Scientist: Which surface of the target, an ABM domain-containing protein, does this nanobody cover? Here are the sequences.

Target: MDVSVYTLGIWLVKPGHEDDFVKAWKDMADRTHKDYPGGRGLLMRDRDVPNRFISTGPWASLEQVEQWRASAAFTEGLASVRDIIEHFEPHTLDEAATIG

Starting nanobody: QVQLVESGGGLVQAGGSLRLSCTASGRTSSIYAMAWFRQAPGKEREFLATVIWSSGRAYYMDSVKGRFTISRDKGKNTVYLQMDSLKPEDTAVYYCTASDEASLLFDYWGQGTQVTVSS

Folding the sequences together gives this model.
Amino acid sequence: MDVSVYTLGIWLVKPGHEDDFVKAWKDMADRTHKDYPGGRGLLMRDRDVPNRFISTGPWASLEQVEQWRASAAFTEGLASVRDIIEHFEPHTLDEAATIG
Amino acid sequence: QVQLVESGGGLVQAGGSLRLSCTASGRTSSIYAMAWFRQAPGKEREFLATVIWSSGRAYYMDSVKGRFTISRDKGKNTVYLQMDSLKPEDTAVYYCTASDEASLLFDYWGQGTQVTVSS
């Protein structure tokens, strides 16, 4: 897959809801993968701030990201976690440099 | 804050058409997307269509694809839902909603407008 753009989400989860959040994020990601079977998406947990998570995923185009953000998978998935997160900060990113 | 006011609902015969409007006011510069949902009596709220505010690109659920068209007019801060070939099962309260660029959450909701399709 040719990767043109990356999404990144920064999630601050209400303390005590981290396991529920991970499960809900995985459910949303599985739905997304069915419609957009692209590269590897990740949800990473901050070692220093245990209720902070970073999600990332590669996309073939900005058009795919916009379609996804309008999709039922995204909108229903985000709604499912609304009550257990304190903050969500979405980003859409271009590769600026690479190594290796 | 963003306030949303729907209009254009009403009674229409099966096979007819209706155009809903939703006008946004307040801090509208932060809108990422606007969307339409509906809720029929005794049923859960159903997502129908969304439009990305900056690009005007639209996305639809399969159940309404080809019959409903969402569009927006940025100058009027208004989103539209053109509903064609209406069926009695389209009878519902139609809700307009908007998401914020900073969170992508649909935090702003209108009070809804009733659409009734008679046979």

Colleague: It covers a mostly helical surface and the strand beside it. All structures and outcomes here are computed, with no experiment behind them. Numbering runs sequentially along each chain, without an antibody scheme.

The binder's CDR2 loop lies against target Glu63, Glu66, Gln67 and Ala70, while Tyr32 in CDR1 rests on target Arg69. CDR3 extends across the target's Phe74, Thr75, Leu78, Arg82 and Pro90. Each round compares a replacement with the incumbent, the best design so far.

Scientist: True or false: D107Q would outperform the starting design.

Colleague: False, it is predicted to underperform. Asp107 in CDR3 forms a salt bridge with target Arg82. Glutamine is polar but uncharged, and the variant has no reliably modelled pose, so the charge pair probably helps hold the loop in place.

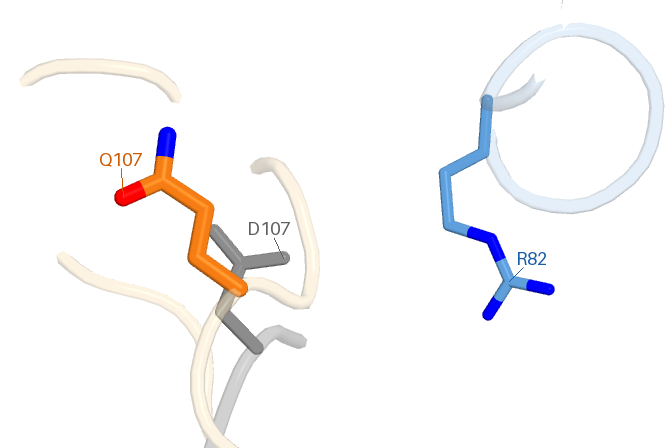
D107Q beside target Arg82, with the old side chain gray, the new one orange and target residues blue. Here and below, any dashes link polar atoms that lie close in one sampled model; the description keeps to bonds found in a majority of the models.

Scientist: Does L105N leave binding intact?

Colleague: No, it impairs predicted binding. Leu105 in CDR3 lies against target Leu78, and with asparagine the binder cannot be placed with confidence. A polar amide is probably a poor partner for that hydrophobic side chain.

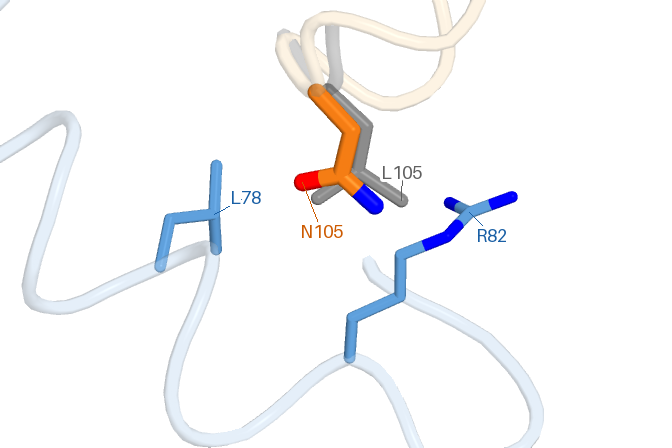
L105N, with the variant laid onto the earlier pose, near target Leu78 and Arg82.

Scientist: How would you categorise S103R: affinity-enhancing, reducing or neutral?

Colleague: Affinity-neutral, as modelled. Ser103 in CDR3 only grazes target Leu78, Phe88 and Pro90, and arginine just as lightly brushes Glu86, His87, Phe88 and Pro90. Neither makes a firm contact, which may explain the tie. Serine stays.

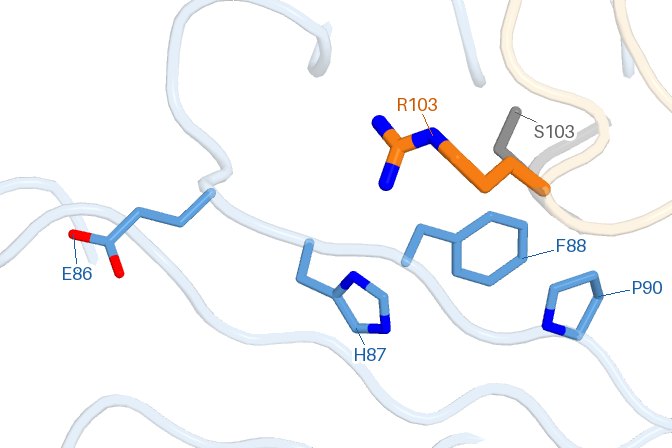
S103R with target Glu86, His87, Phe88 and Pro90.

Scientist: Is S55N worth pursuing?

Colleague: Yes, it is predicted to bind better. Ser55 in CDR2 hardly reaches target Glu66, whereas asparagine forms a hydrogen bond with it. The longer side chain seems to bring a donor within range of the carboxylate. This variant becomes the incumbent.

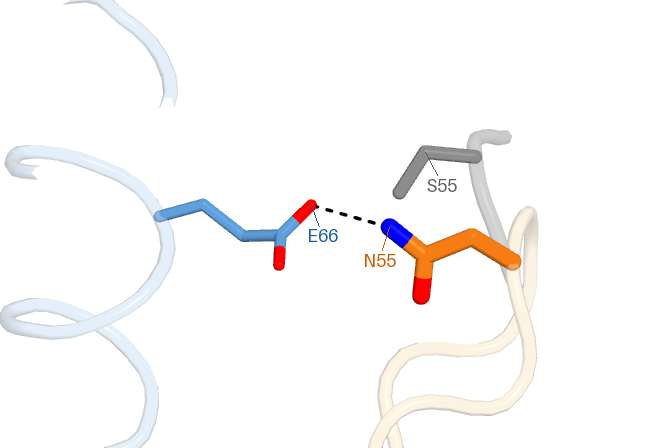
S55N with target Glu66.

Scientist: True or false: adding A102S would beat the incumbent.

Colleague: False, the two are expected to tie. Ala102 in CDR3 skims target Pro90, and serine skims Phe88, Glu89 and Pro90. The added hydroxyl apparently finds no useful partner, and alanine is retained.

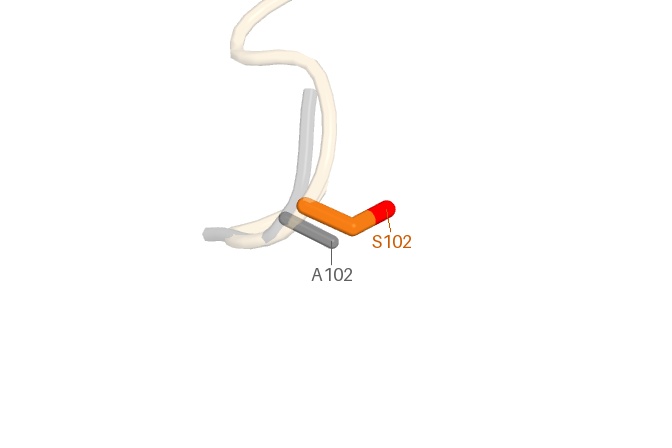
A102S, with no target residue close enough to be drawn.

Scientist: Does binding hold up with T50N?

Colleague: No, modelled binding weakens. Thr50 in CDR2 sits against target Ala70, and the asparagine variant settles into no dependable pose. Threonine's branched shape and methyl group may suit that small nonpolar contact better than an amide does.

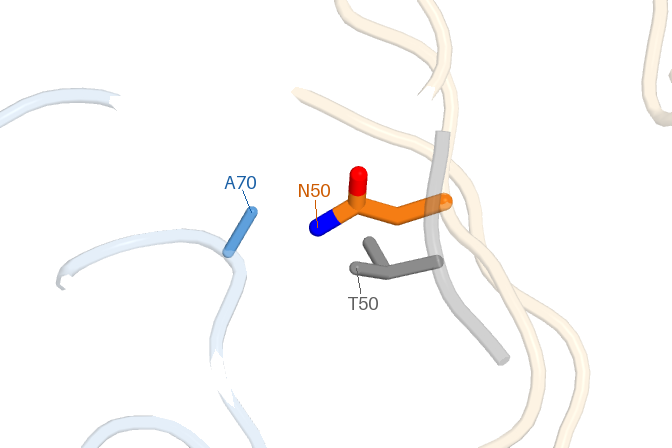
T50N with target Ala70.

Scientist: Which category does R57L fall into?

Colleague: Affinity-enhancing, by prediction. Arg57 in CDR2 makes a salt bridge with target Glu66, while leucine packs against Glu66 and Gln67. Binder Tyr59 also changes partners, leaving target Gln67 and gaining Ser71 and Ala72.

Even polar residues have methylene groups for a leucine to lean on, and this packing, together with the tyrosine's new contacts, seems to outweigh the lost charge pair. The incumbent now carries S55N/R57L.

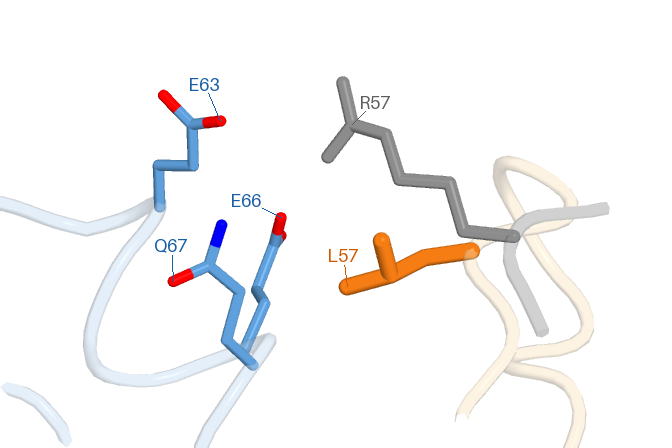
R57L with target Glu63, Glu66 and Gln67.

Scientist: Is T50N worth pursuing on this background?

Colleague: No, it is predicted to bind far worse. Binder Asn50 keeps threonine's packing against target Ala70 and adds hydrogen bonds to the Ala70 backbone and to Thr75, so the contacts don't explain the loss. Stripping water from the amide might cost more than those bonds repay.

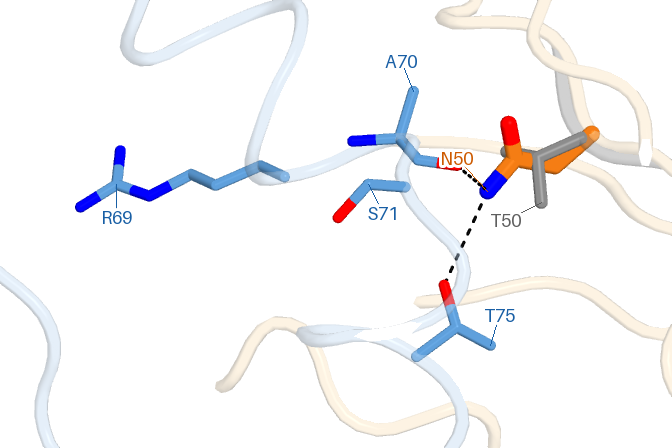
T50N with target Arg69, Ala70, Ser71 and Thr75.

Scientist: True or false: S99I would outperform the incumbent.

Colleague: False, it is expected to fall far short. Ser99 in CDR3 has no consistent contact with the target, yet isoleucine leaves the complex without a trustworthy pose. Direct contacts offer no explanation, though a bulky, branched residue at the loop's base could disturb its shape.

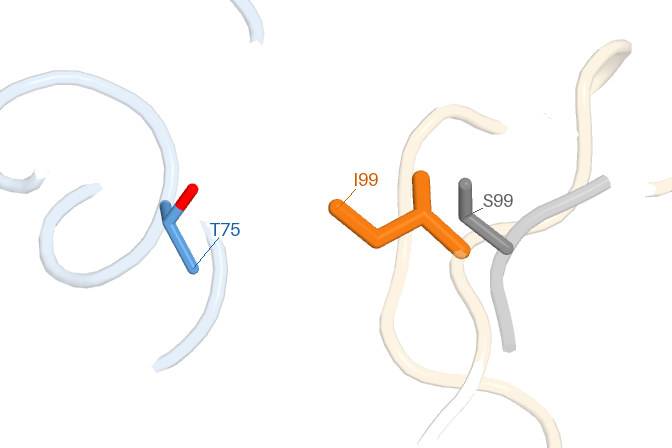
S99I with target Thr75.

Scientist: Does F106I preserve binding?

Colleague: No, computed binding declines. Phe106 in CDR3 presses against target Thr75, whereas isoleucine makes only glancing contact with Thr75 and Arg82. Both side chains are hydrophobic, so the ring's reach and flat face are probably what count.

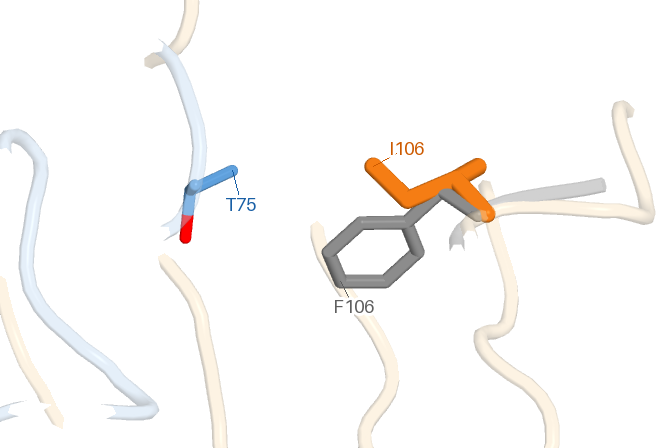
F106I with target Thr75.

Scientist: How would you classify L105I?

Colleague: Strongly affinity-reducing, in the predictions. In this incumbent, binder Leu105 contacts target Leu78, Arg82 and Ile85. Isoleucine keeps Leu78 and Arg82 but trades Ile85 for Ala79.

Elsewhere, binder Ile52 gains contact with target Glu66, but in the binder's framework Phe37 loses target Thr75, and Phe47 loses Thr75 and Glu76. Moving the branch nearer the backbone may alter how the whole nanobody sits.

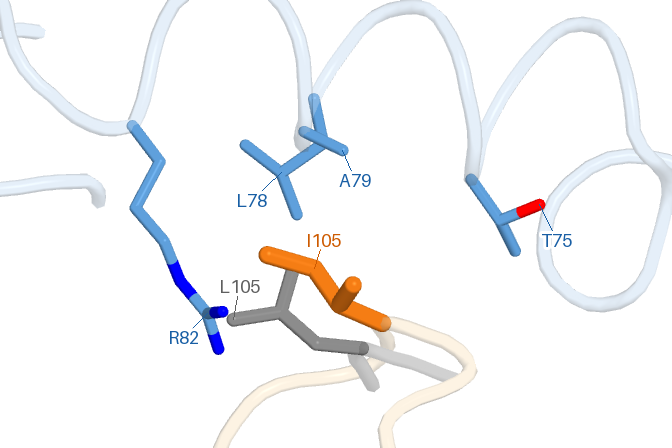
L105I, with the old binder laid onto the new pose, near target Thr75, Leu78, Ala79 and Arg82.

Scientist: Is N55R worth taking forward?

Colleague: No, its predicted binding is far worse. Binder Asn55 hydrogen-bonds to target Glu66, and arginine replaces that with packing and a salt bridge to the same residue. Those contacts look favorable and don't account for the result. Perhaps the long, flexible side chain is costly to fit here.

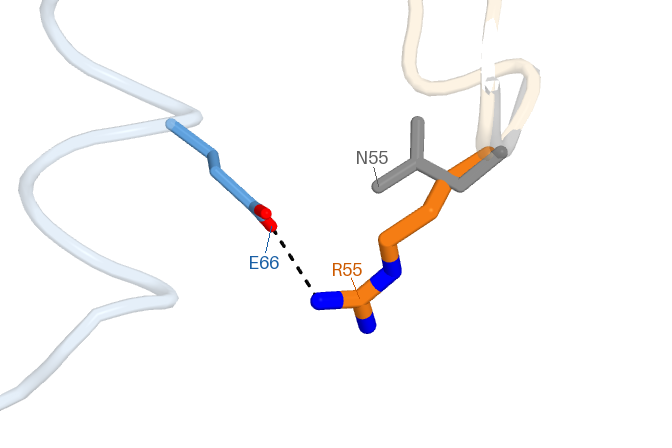
N55R with target Glu66.

Scientist: True or false: L105F would bind better than the incumbent.

Colleague: True, it is predicted to outperform it. Binder Phe105 retains leucine's contacts with target Leu78, Arg82 and Ile85 and also reaches Val81 and Phe88. The larger ring appears to fill the hydrophobic patch between helix and strand more fully. The incumbent becomes S55N/R57L/L105F.

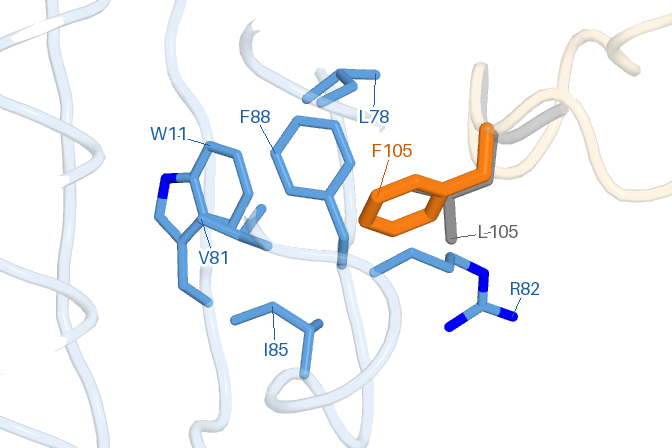
L105F with target Trp11, Leu78, Val81, Arg82, Ile85 and Phe88.

Scientist: Does the reversion L57R leave binding intact?

Colleague: No, it impairs modelled binding. Binder Leu57's packing against target Gln67 gives way to arginine's salt bridge with Glu66. Binder Ile52 and Tyr59 also gain packing against Glu66, the tyrosine adding a hydrogen bond.

However, binder Tyr32, Ile52 and Tyr59 lose their contacts with target Arg69, Ala70 and Ser71, respectively. Clustering around the glutamate seems less useful than packing spread along the surface. Leucine stays.

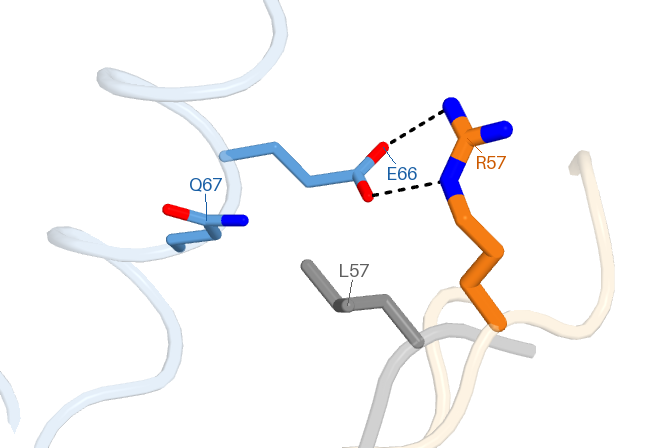
L57R with target Glu66 and Gln67.

Scientist: Is Y32Q affinity-enhancing, reducing or neutral?

Colleague: Affinity-reducing, and the predicted drop is large. Tyr32 in CDR1 lies against target Arg69, which glutamine scarcely reaches, and binder Phe105 also loses target Ile85. An aromatic ring offers arginine a broad face that a flexible amide probably cannot match.

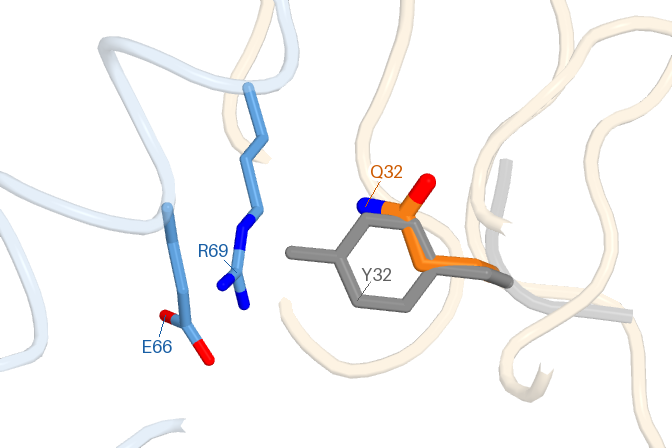
Y32Q with target Glu66 and Arg69.

Scientist: Is there reason to pursue E101V?

Colleague: Not for binding, which is predicted to stay about the same. Glutamate and valine at this CDR3 position both merely brush target Pro90. That suggests the charge contributes little to the interface, and the incumbent keeps Glu101.

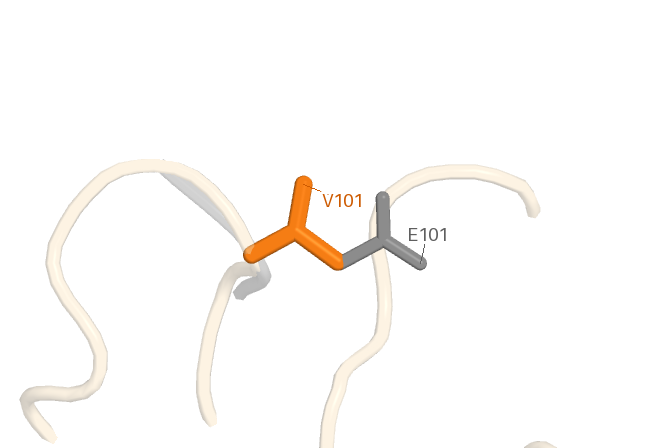
E101V, with no target residue near enough to be drawn.

Scientist: True or false: D107H would outdo the incumbent.

Colleague: False, it is expected to underperform by a wide margin. Binder Asp107's salt bridge with target Arg82 dwindles to a faint contact with histidine. The backbone of binder Phe106 gains a hydrogen bond to Arg82, while binder Phe105 loses target Val81. As with glutamine, the missing negative charge is the likely cause.

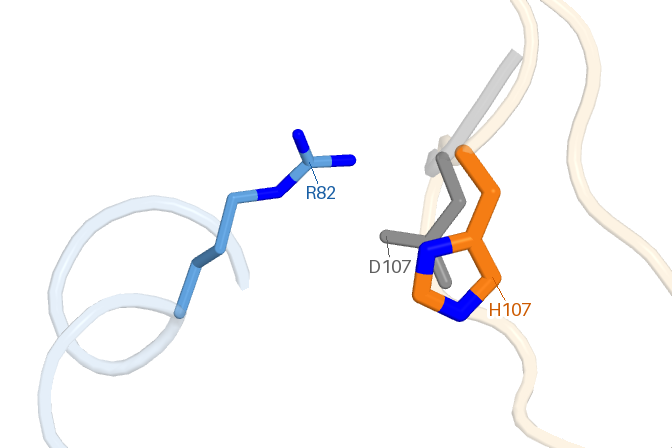
D107H with target Arg82.

Scientist: Does binding hold up with F105S?

Colleague: No, predicted binding falls sharply. Binder Phe105 nestles among target Leu78, Val81, Arg82, Ile85 and Phe88, whereas serine only grazes Leu78. A small polar side chain presumably leaves that hydrophobic patch unfilled.

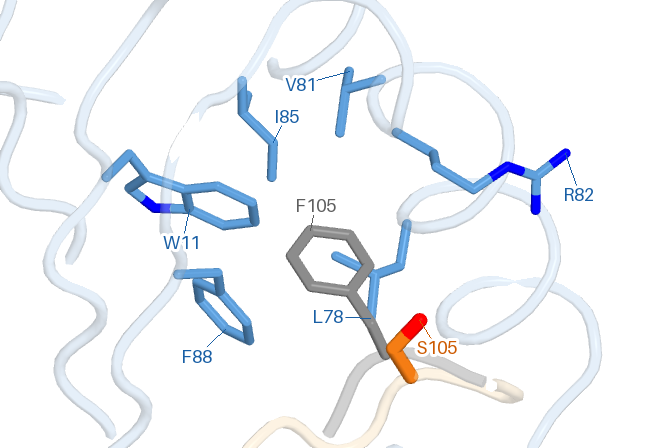
F105S with target Trp11, Leu78, Val81, Arg82, Ile85 and Phe88.

Scientist: Which design comes out best overall?

Colleague: The S55N/R57L/L105F variant, which is predicted to bind far better than the start and has a confidently modelled interface.

Its sequence is: QVQLVESGGGLVQAGGSLRLSCTASGRTSSIYAMAWFRQAPGKEREFLATVIWSNGLAYYMDSVKGRFTISRDKGKNTVYLQMDSLKPEDTAVYYCTASDEASLFFDYWGQGTQVTVSS

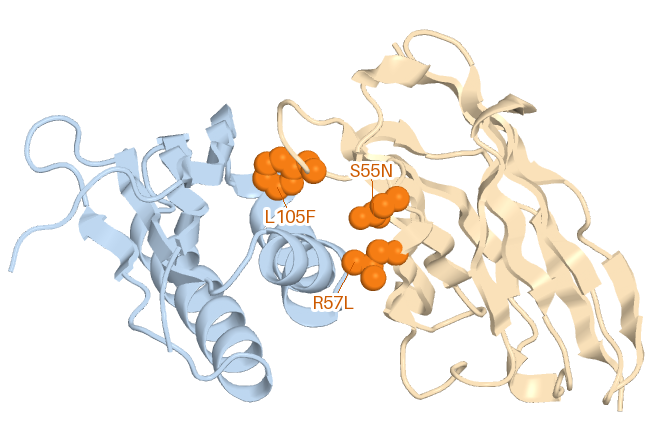
The whole final complex, with the target pale blue, the binder pale orange and the S55N/R57L/L105F side chains as orange spheres.

Scientist: What does this target want from a binder?

Colleague: In CDR3, the predictions favor aromatic packing next to a negative charge: Phe105 in the target's patch around Leu78, Val81, Ile85 and Phe88, Phe106 against target Thr75, and Asp107 paired with target Arg82. In CDR1 they favor the ring of Tyr32 against target Arg69. In CDR2 they favor compact Thr50 on target Ala70, Asn55 as a modestly sized hydrogen-bond donor to target Glu66, and nonpolar Leu57 against target Gln67.

Other binder residues complete the modelled interface, though no round tests them. Leu104 meets target Arg69, Phe74 and Pro90, Ile52 and Tyr59 cover the target around Ala70, and framework Phe47 and Met61 rest on target Ala72.

The predictions disfavor removing the charge at binder position 107, giving up the rings at 32 or 106, and placing a polar residue or isoleucine at 105. They also disfavor asparagine at 50, isoleucine at 99, and arginine at 55 or 57, even though either arginine forms a salt bridge. The replacements tried at 101 to 103 make little difference. On this surface, an added polar contact seems to help only when the side chain also fits.